# Substitutions in a minibinder against a Clostridium PTS subunit IIA

The target is subunit IIA of a PTS sugar transporter from Clostridium, or possibly one domain of it.

Target sequence: MSSNLLTERSDLFDIIEVNDTKYKNWEEVIDYLQAVFVSNGYATKDYFQYIKTDLIENEFYMLIVPGLVLLHSSPAHGAIKNAFHFMKLSNPITFGDHINNPVHVCITFSAISSDNHIQSIQKIAYMLMNKNFVNEIKKADSLEKIKEIIKNNEDKY

The binder is a helical miniprotein of 88 residues.

Starting binder sequence: MSDKEILEKIFEFSEEELEELGDLLQERIDEVFEDDDDDDDEEKAVRQGMRVFRKIFRKNGVSEAKDFLAAHLYQILPYLDGIMEQLQ

Modelled complex:
């Protein structure tokens, strides 16, 4: 049984969590994220079905740096609210056949307009200019430390 | 040009400028990997990224292609030397 009893937040991320579940595959990770986004009113179930389809059809391009996947879809695909979610996977997961596997970090966002979508991408890209970011998250031994790392990188530009 | 300035410039490109960037990136990638076998993991990943970029550009349009390049800025920076200046 997997649970995350504690979450945090930052200026950028509405939810920061550590997930200790041993998922069988990446689809189960997406199903978890769907439940989180739907239950919080951030996006519809269809939003995450579009994400799954896009991952498969476009060769898992969302694995944008070693160990990290950036999950998102078009505002038209069921985004309800602008939201950012950060999840460390204590048990990393393979997302298809991609050099950036295995995934230790999932960043997921929804954006309700094209402008918000562009701004969301920019914020993540700036944060990931710290090339050691994922390694720092991997080594963090507490949610508080993860939040500290995120805060140090989320307002860099 | 700083990494931040490159990112901002990508979002300012016209459709024509973005297409030219893609062409120049492809030429640079072909030049860098001219003598390599297809077994190089870095080469395979970069060529995969370019295939996806072009597919997105063709099917979804310039805005989504810009989002793709911006999200993958870390991976394309090594191939951008001199290219951004050519597009000015």
């Amino acid at each position: 049984m997997s649970s995350n009893l504690l979450t945090e937040r930052s200026d950028l991320f509405d939810i920061i969590e550590v997930n200790d579940t041993k998922y069988k595959n990446w689809e189960e990770v997406i199903d978890y994220l769907q439940a989180v986004f739907v239950s919080n009113g951030y996006a519809t179930k269809d939003y995450f079905q579009y994400i799954k389809t896009d991952l498969i059809e476009n060769e898992f391009y969302m694995l944008i740096v070693p160990g990290l996947v950036l999950l998102h879809s078009s505002p038209a695909h069921g985004a309800i609210k602008n939201a950012f979610h950060f999840m460390k996977l204590s048990n990393p997961i393979t997302f298809g056949d991609h050099i950036n596997n295995p995934v230790h970090v999932c960043i997921t966002f929804s954006a309700i307009s094209s402008d918000n979508h562009i701004q969301s991408i920019q914020k993540i890209a700036y944060m990931l200019m710290n090339k050691n970011f994922v390694n720092e998250i991997k080594k963090a031994d507490s949610l508080e430390k993860i939040k500290e790392i995120i805060k140090n990188n989320e307002d860099k530009y | 040009m700083s990494d931040k300035e490159i990112l901002e410039k990508i979002f300012e490109f016209s459709e024509e400028e973005l297409e030219e960037l893609g062409d120049l990136l492809q030429e640079r990638i072909d030049e860098v990997f001219e003598d390599d076998d297809d077994d190089d993991d870095e080469e395979k990943a970069v060529r995969q990224g370019m295939r996806v970029f072009r597919k997105i550009f063709r099917k979804n349009g310039v805005s989504e292609a810009k989002d793709f390049l911006a999200a993958h800025l870390y991976q394309i920076l090594p191939y951008l030397d001199g290219i951004m200046e050519q597009l000015q």

The site has two main parts: a target helix running from about H117 to M129, and a stretch from E57 to V65 that passes from helix into loop. Binder helix 1 lies against the first, helix 3 faces the second, and helix 4 touches both.

Every structure here, and every gain, loss or lack of change, is a computational estimate and not a measurement. Each design is built on the baseline, the best design so far, and compared with it.

## Q48→N

Q48, in binder helix 3, rests against target E59 and hydrogen bonds to it, including its backbone. Asparagine keeps the amide but is one carbon shorter.

The substitution is predicted to be strongly beneficial and becomes the baseline. N48 leaves E59 and settles against target Y61, while binder I56 gains contact with target N58 and binder L73 with target M129. Meeting the Y61 ring may be worth more here than bonding to E59.

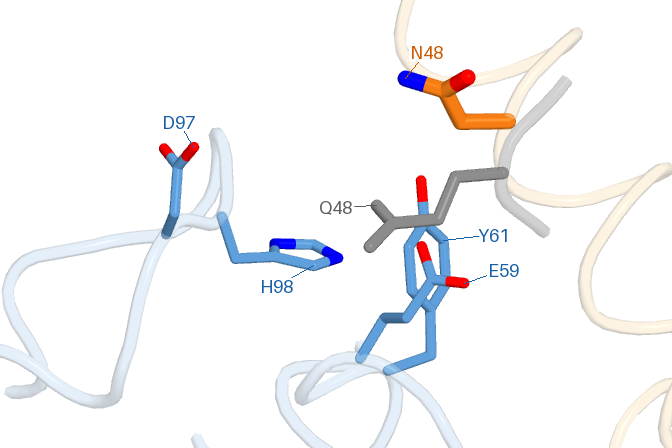
Q48→N near target E59 and Y61, with the old side chain in gray, the new one in orange and target residues in blue. In every panel, a dashed line is a polar contact in that particular model; the text counts only contacts that most of the models share.

## A71→L

A71, in binder helix 4, only grazes target I64, L70 and I121. Leucine extends its methyl into a branched hydrocarbon.

The larger side chain is predicted to be beneficial and is carried forward. L71 presses against those same residues and also reaches target I124 and A125. It probably fills a hydrophobic hollow that alanine leaves partly empty. The gain comes even though binder E64 now sits near target D54, another negative charge.

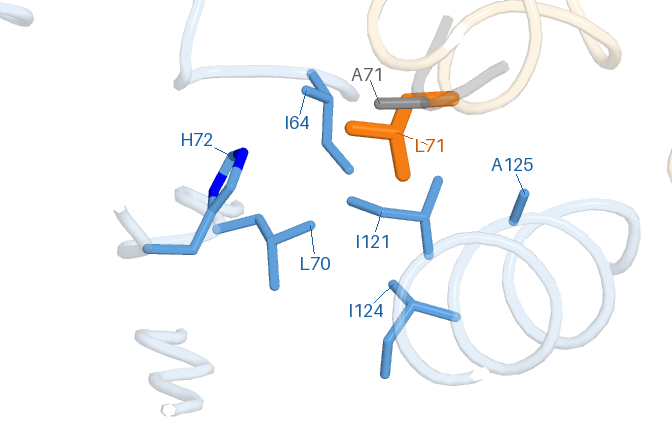
A71→L among target I64, L70, I121, I124 and A125.

## E8→K + F11→H

Both positions are in binder helix 1. E8 brushes target Q122 and Y157, while F11 lies against target I118, I121 and Q122.

Together, the substitutions are predicted to be neutral, and the baseline stands. H11 keeps the phenylalanine's neighbors and adds a hydrogen bond to Q122, which K8 scarcely reaches. Binder K4 also forms a salt bridge with target D155. The pair could hide opposing effects, so neither substitution can be judged from this design.

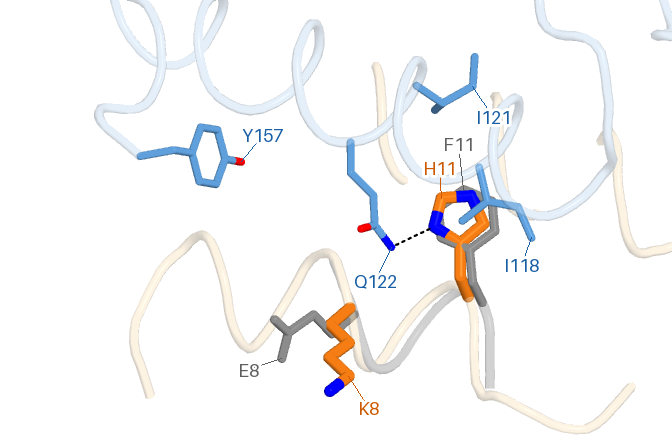
E8→K + F11→H beside target I118, I121, Q122 and Y157.

## L71→F

Binder L71 sits among target I64, L70, I121, I124 and A125. Phenylalanine is also hydrophobic, but larger and flat.

This design is predicted to be strongly deleterious, so leucine stays. The model cannot place the binder with confidence, leaving no new contacts to interpret. A plausible explanation is that the hollow has room for leucine but not for a rigid ring.

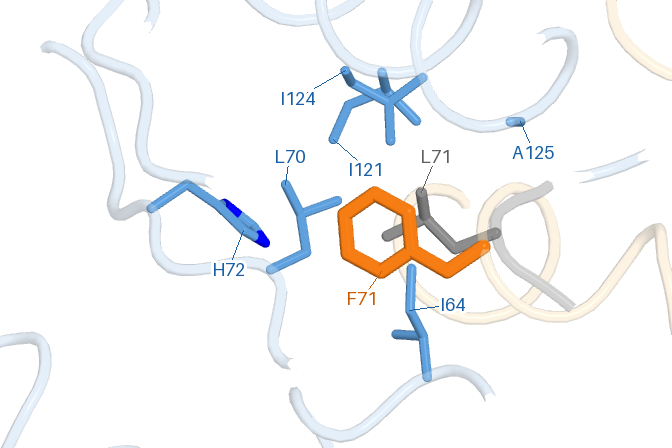
L71→F with target I64, L70, I121, I124 and A125.

## E8→K

Here the charge at binder position 8 is reversed on its own. The glutamate makes only glancing contact with target Q122 and Y157.

The predicted effect is strongly deleterious, and E8 is retained. K8 still skims Q122, and binder D3 loses its contact with target Y126. These small shifts do not explain so large a drop.

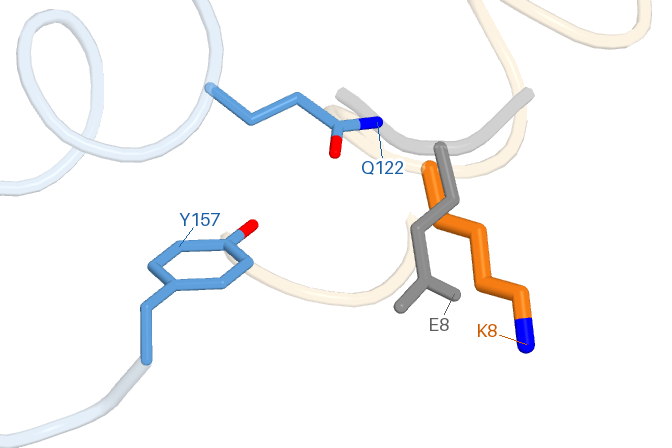
E8→K near target Q122 and Y157.

## K4→N + V52→Y

K4, in binder helix 1, leans on target Y157. V52, in helix 3, lightly touches target E59 and Y61.

The combination is predicted to be strongly deleterious and is dropped. N4 contacts target Y126 as well as Y157, and Y52 lies against Y61, so added contact is no guarantee of improvement. Losing the lysine or crowding in a tyrosine could be responsible, but this design cannot separate them.

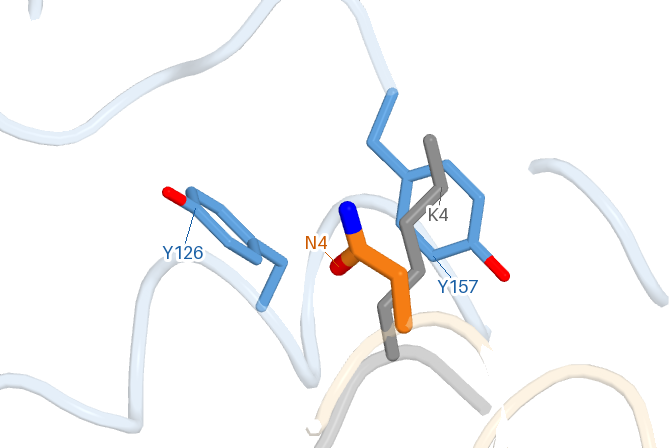
K4→N beside target Y126 and Y157.

## F11→Y + Y74→H

Binder F11 contacts target I118, I121 and Q122. Y74, in binder helix 4, hydrogen bonds to the backbone of target I64 and rests on target V65 and M129.

The pair is predicted to be beneficial, and both substitutions enter the baseline. Y11 keeps I118 and Q122 but lets go of I121. H74 preserves the tyrosine's interactions and also nestles against I64. Nearby, binder K55 and H72 gain hydrogen bonds to the backbones of target E57 and Y61, respectively. A smaller ring at 74 may let the binder sit closer to this loop, although the credit cannot be assigned to either substitution alone.

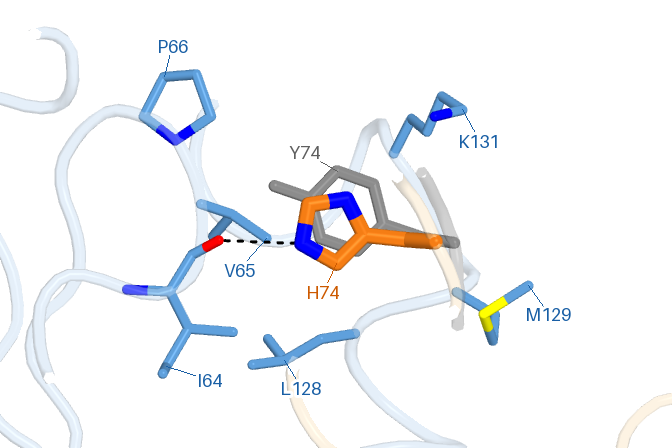
Y74→H near target I64, V65 and M129.

## N48→R

In the current baseline, binder N48 hydrogen bonds to target Y61. Arginine brings greater reach and a positive charge.

The exchange is predicted to be neutral, so N48 remains. R48 lies against Y61, forms a salt bridge with target E59 and hydrogen bonds to the backbone of target D97. Meanwhile, binder R51 loses its own bridge to E59. One arginine seems simply to take over from another, with no net gain.

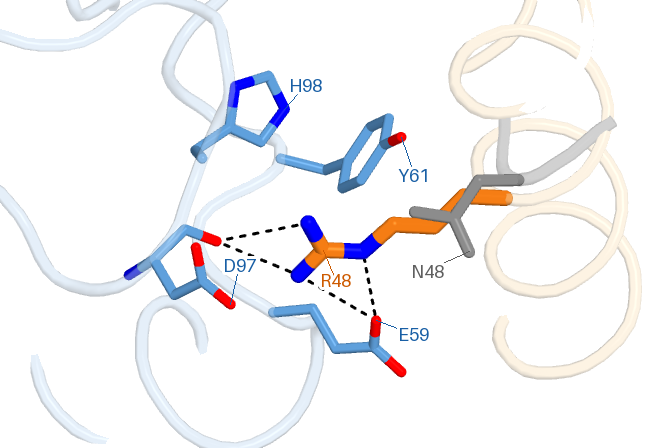
N48→R with target E59, Y61 and D97.

## E8→G

Binder E8 remains at the fringe of target Q122 and Y157. Glycine removes its side chain entirely.

The prediction is neutral, and the baseline is unchanged. G8 is just as marginal to the interface. Glycine usually destabilizes a helix, but no cost shows here, and the glutamate appears to contribute little in this baseline.

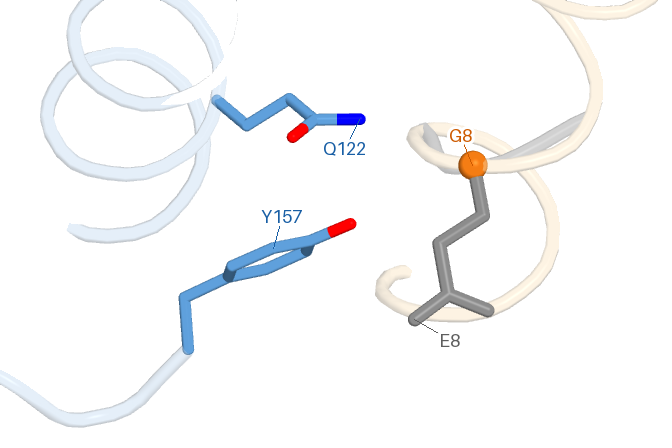
E8→G near target Q122 and Y157.

## V52→I

Binder V52 now sits against target Y61. Isoleucine is similarly branched, with one more carbon.

This substitution is also predicted to be neutral, and valine is kept. I52 only skims target N58, E59 and Y61. Binder I56 shifts from N58 to Y61, and binder H72 loses its bond to the Y61 backbone. The extra carbon seems to rearrange the contacts without improving the fit.

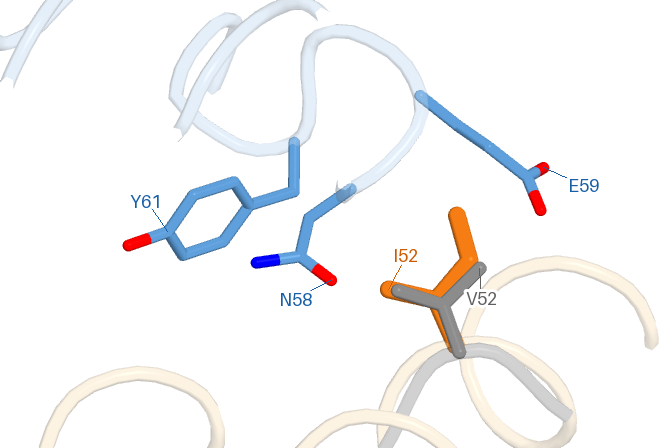
V52→I beside target N58, E59 and Y61.

## N48→R + L77→K

Binder N48 is hydrogen bonded to target Y61, while L77, in helix 4, makes faint contact with target M129.

The two together are predicted to be neutral, and neither is adopted. R48 again engages target E59, Y61 and the D97 backbone, and binder R51 again loses its salt bridge. K77 stays at the edge of M129. Since N48→R is neutral alone, position 77 probably tolerates lysine because it is so little involved.

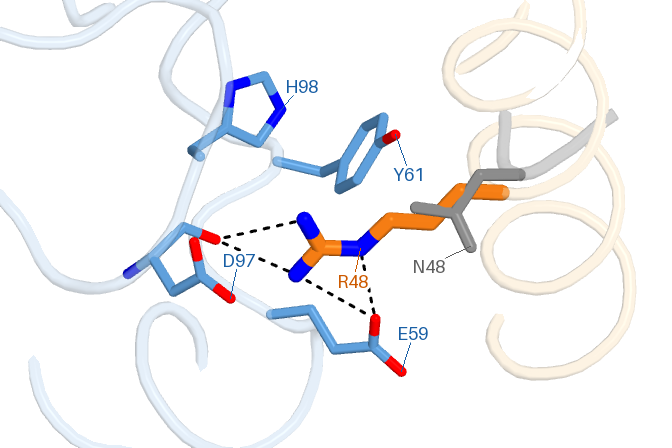
N48→R near target E59, Y61 and D97.

## K4→I

Binder K4 rests on target Y157. Isoleucine replaces its long, charged side chain with a shorter hydrophobic one.

The change is predicted to be deleterious, so lysine stays. I4 contacts target Y126 instead of Y157, and binder H74 loses its close fit against target I64. Both designs that replace K4 fare worse, including the one in which asparagine keeps Y157. Lysine's length or charge may therefore matter, perhaps because target D155 is nearby.

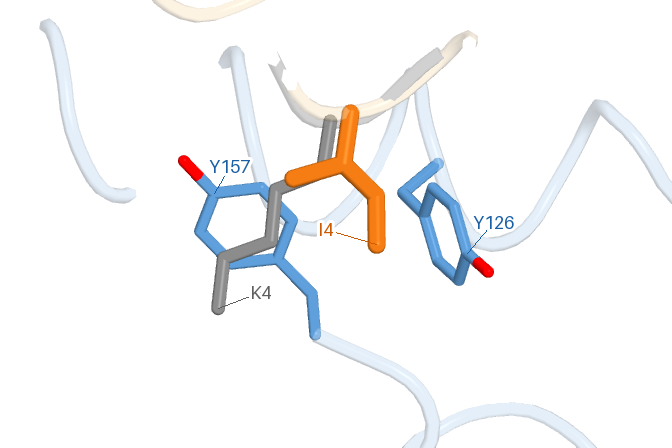
K4→I with target Y126 and Y157.

## E8→K

The charge reversal returns, now on the baseline carrying Y11 and H74. Binder E8 hardly reaches target Q122 and Y157.

This time it is predicted to be neutral, and it is not carried forward. K8 is equally peripheral, while binder K4 adds contact with target Y126. The earlier penalty may depend on the surrounding sequence or reflect variability in the prediction; the contacts do not settle which.

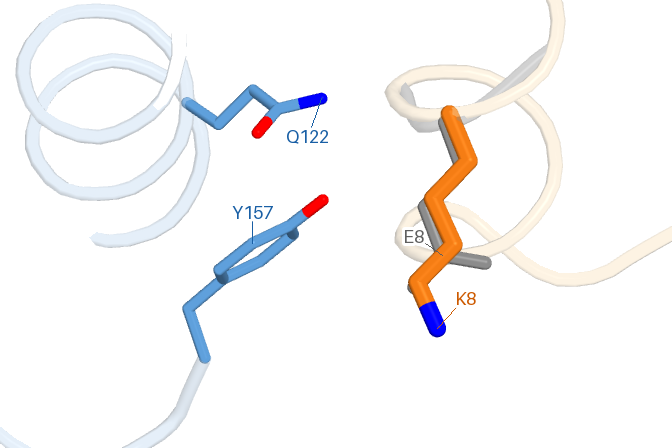
E8→K beside target Q122 and Y157.

## K59→R

K59, in binder helix 3, has no consistent contact with the target. Arginine keeps the charge and spreads it over a broader group.

The design is predicted to be neutral, leaving the baseline in place. R59 does form a salt bridge with target E57. Such a bridge at the rim probably competes with water and adds little.

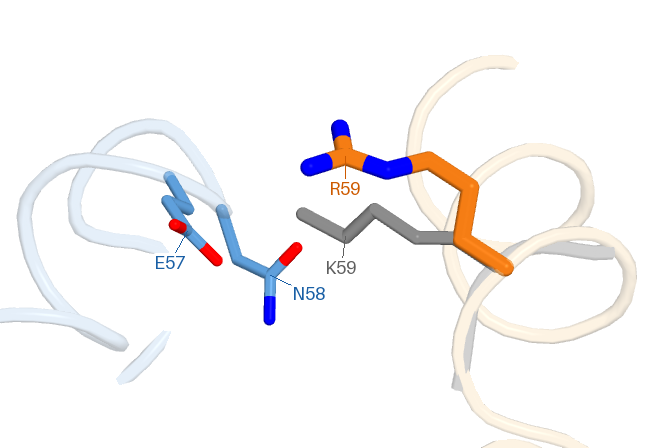
K59→R near target E57 and N58.

## Y11→H

Binder Y11 lies against target I118 and Q122. Histidine offers a smaller, more polar ring.

The predicted effect is neutral, and tyrosine is retained. H11 keeps both neighbors, adds target I121 and hydrogen bonds to Q122. However, binder H72 loses its bond to the backbone of target Y61 and its contact with target I64. The gains and losses may cancel.

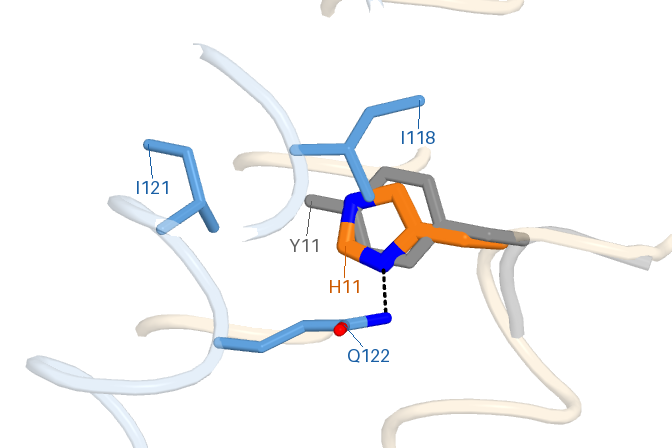
Y11→H among target I118, I121 and Q122.

## The best design

The best design carries F11→Y + Q48→N + A71→L + Y74→H. It is predicted to be a large improvement on the start, and its interface is modeled with confidence.

Final binder sequence: MSDKEILEKIYEFSEEELEELGDLLQERIDEVFEDDDDDDDEEKAVRNGMRVFRKIFRKNGVSEAKDFLALHLHQILPYLDGIMEQLQ

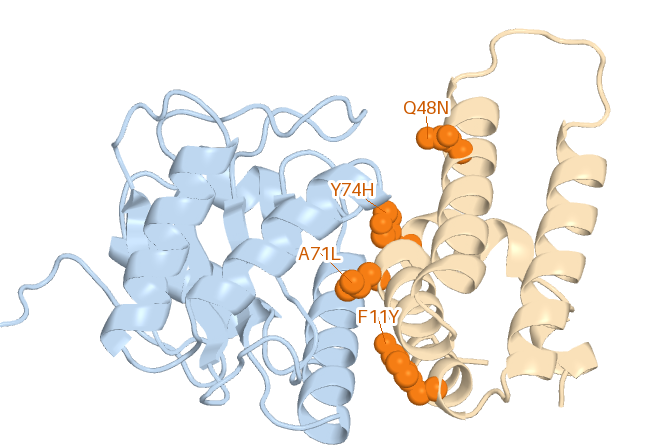
The final complex, with the target in pale blue, the binder in pale orange and side chains that differ from the start as orange spheres.

## What this target wants

The predictions favor a medium-sized aliphatic side chain at binder position 71, in the hollow formed by target I64, L70, I121 and A125. Leucine suits it, alanine seems too small, and phenylalanine is best avoided. At binder position 48, they favor a polar side chain that meets target Y61: asparagine and arginine do about equally well, and asparagine does far better than glutamine.

Around that center, binder H72 and H74 bond to the backbone of the target loop, F68 and V52 rest against target Y61, and D67 bonds to target H117. Binder R51 and K55 supply positive charge opposite target E59. Histidine at 74 is favored together with tyrosine at 11, where histidine serves about as well.

In binder helix 1, L7 lies against target A125, Y126 and Y157, and the predictions favor keeping lysine at position 4. They argue against combining N4 with Y52. They show no reward for extra positive charge at binder positions 8 or 77, or for a new salt bridge from position 59.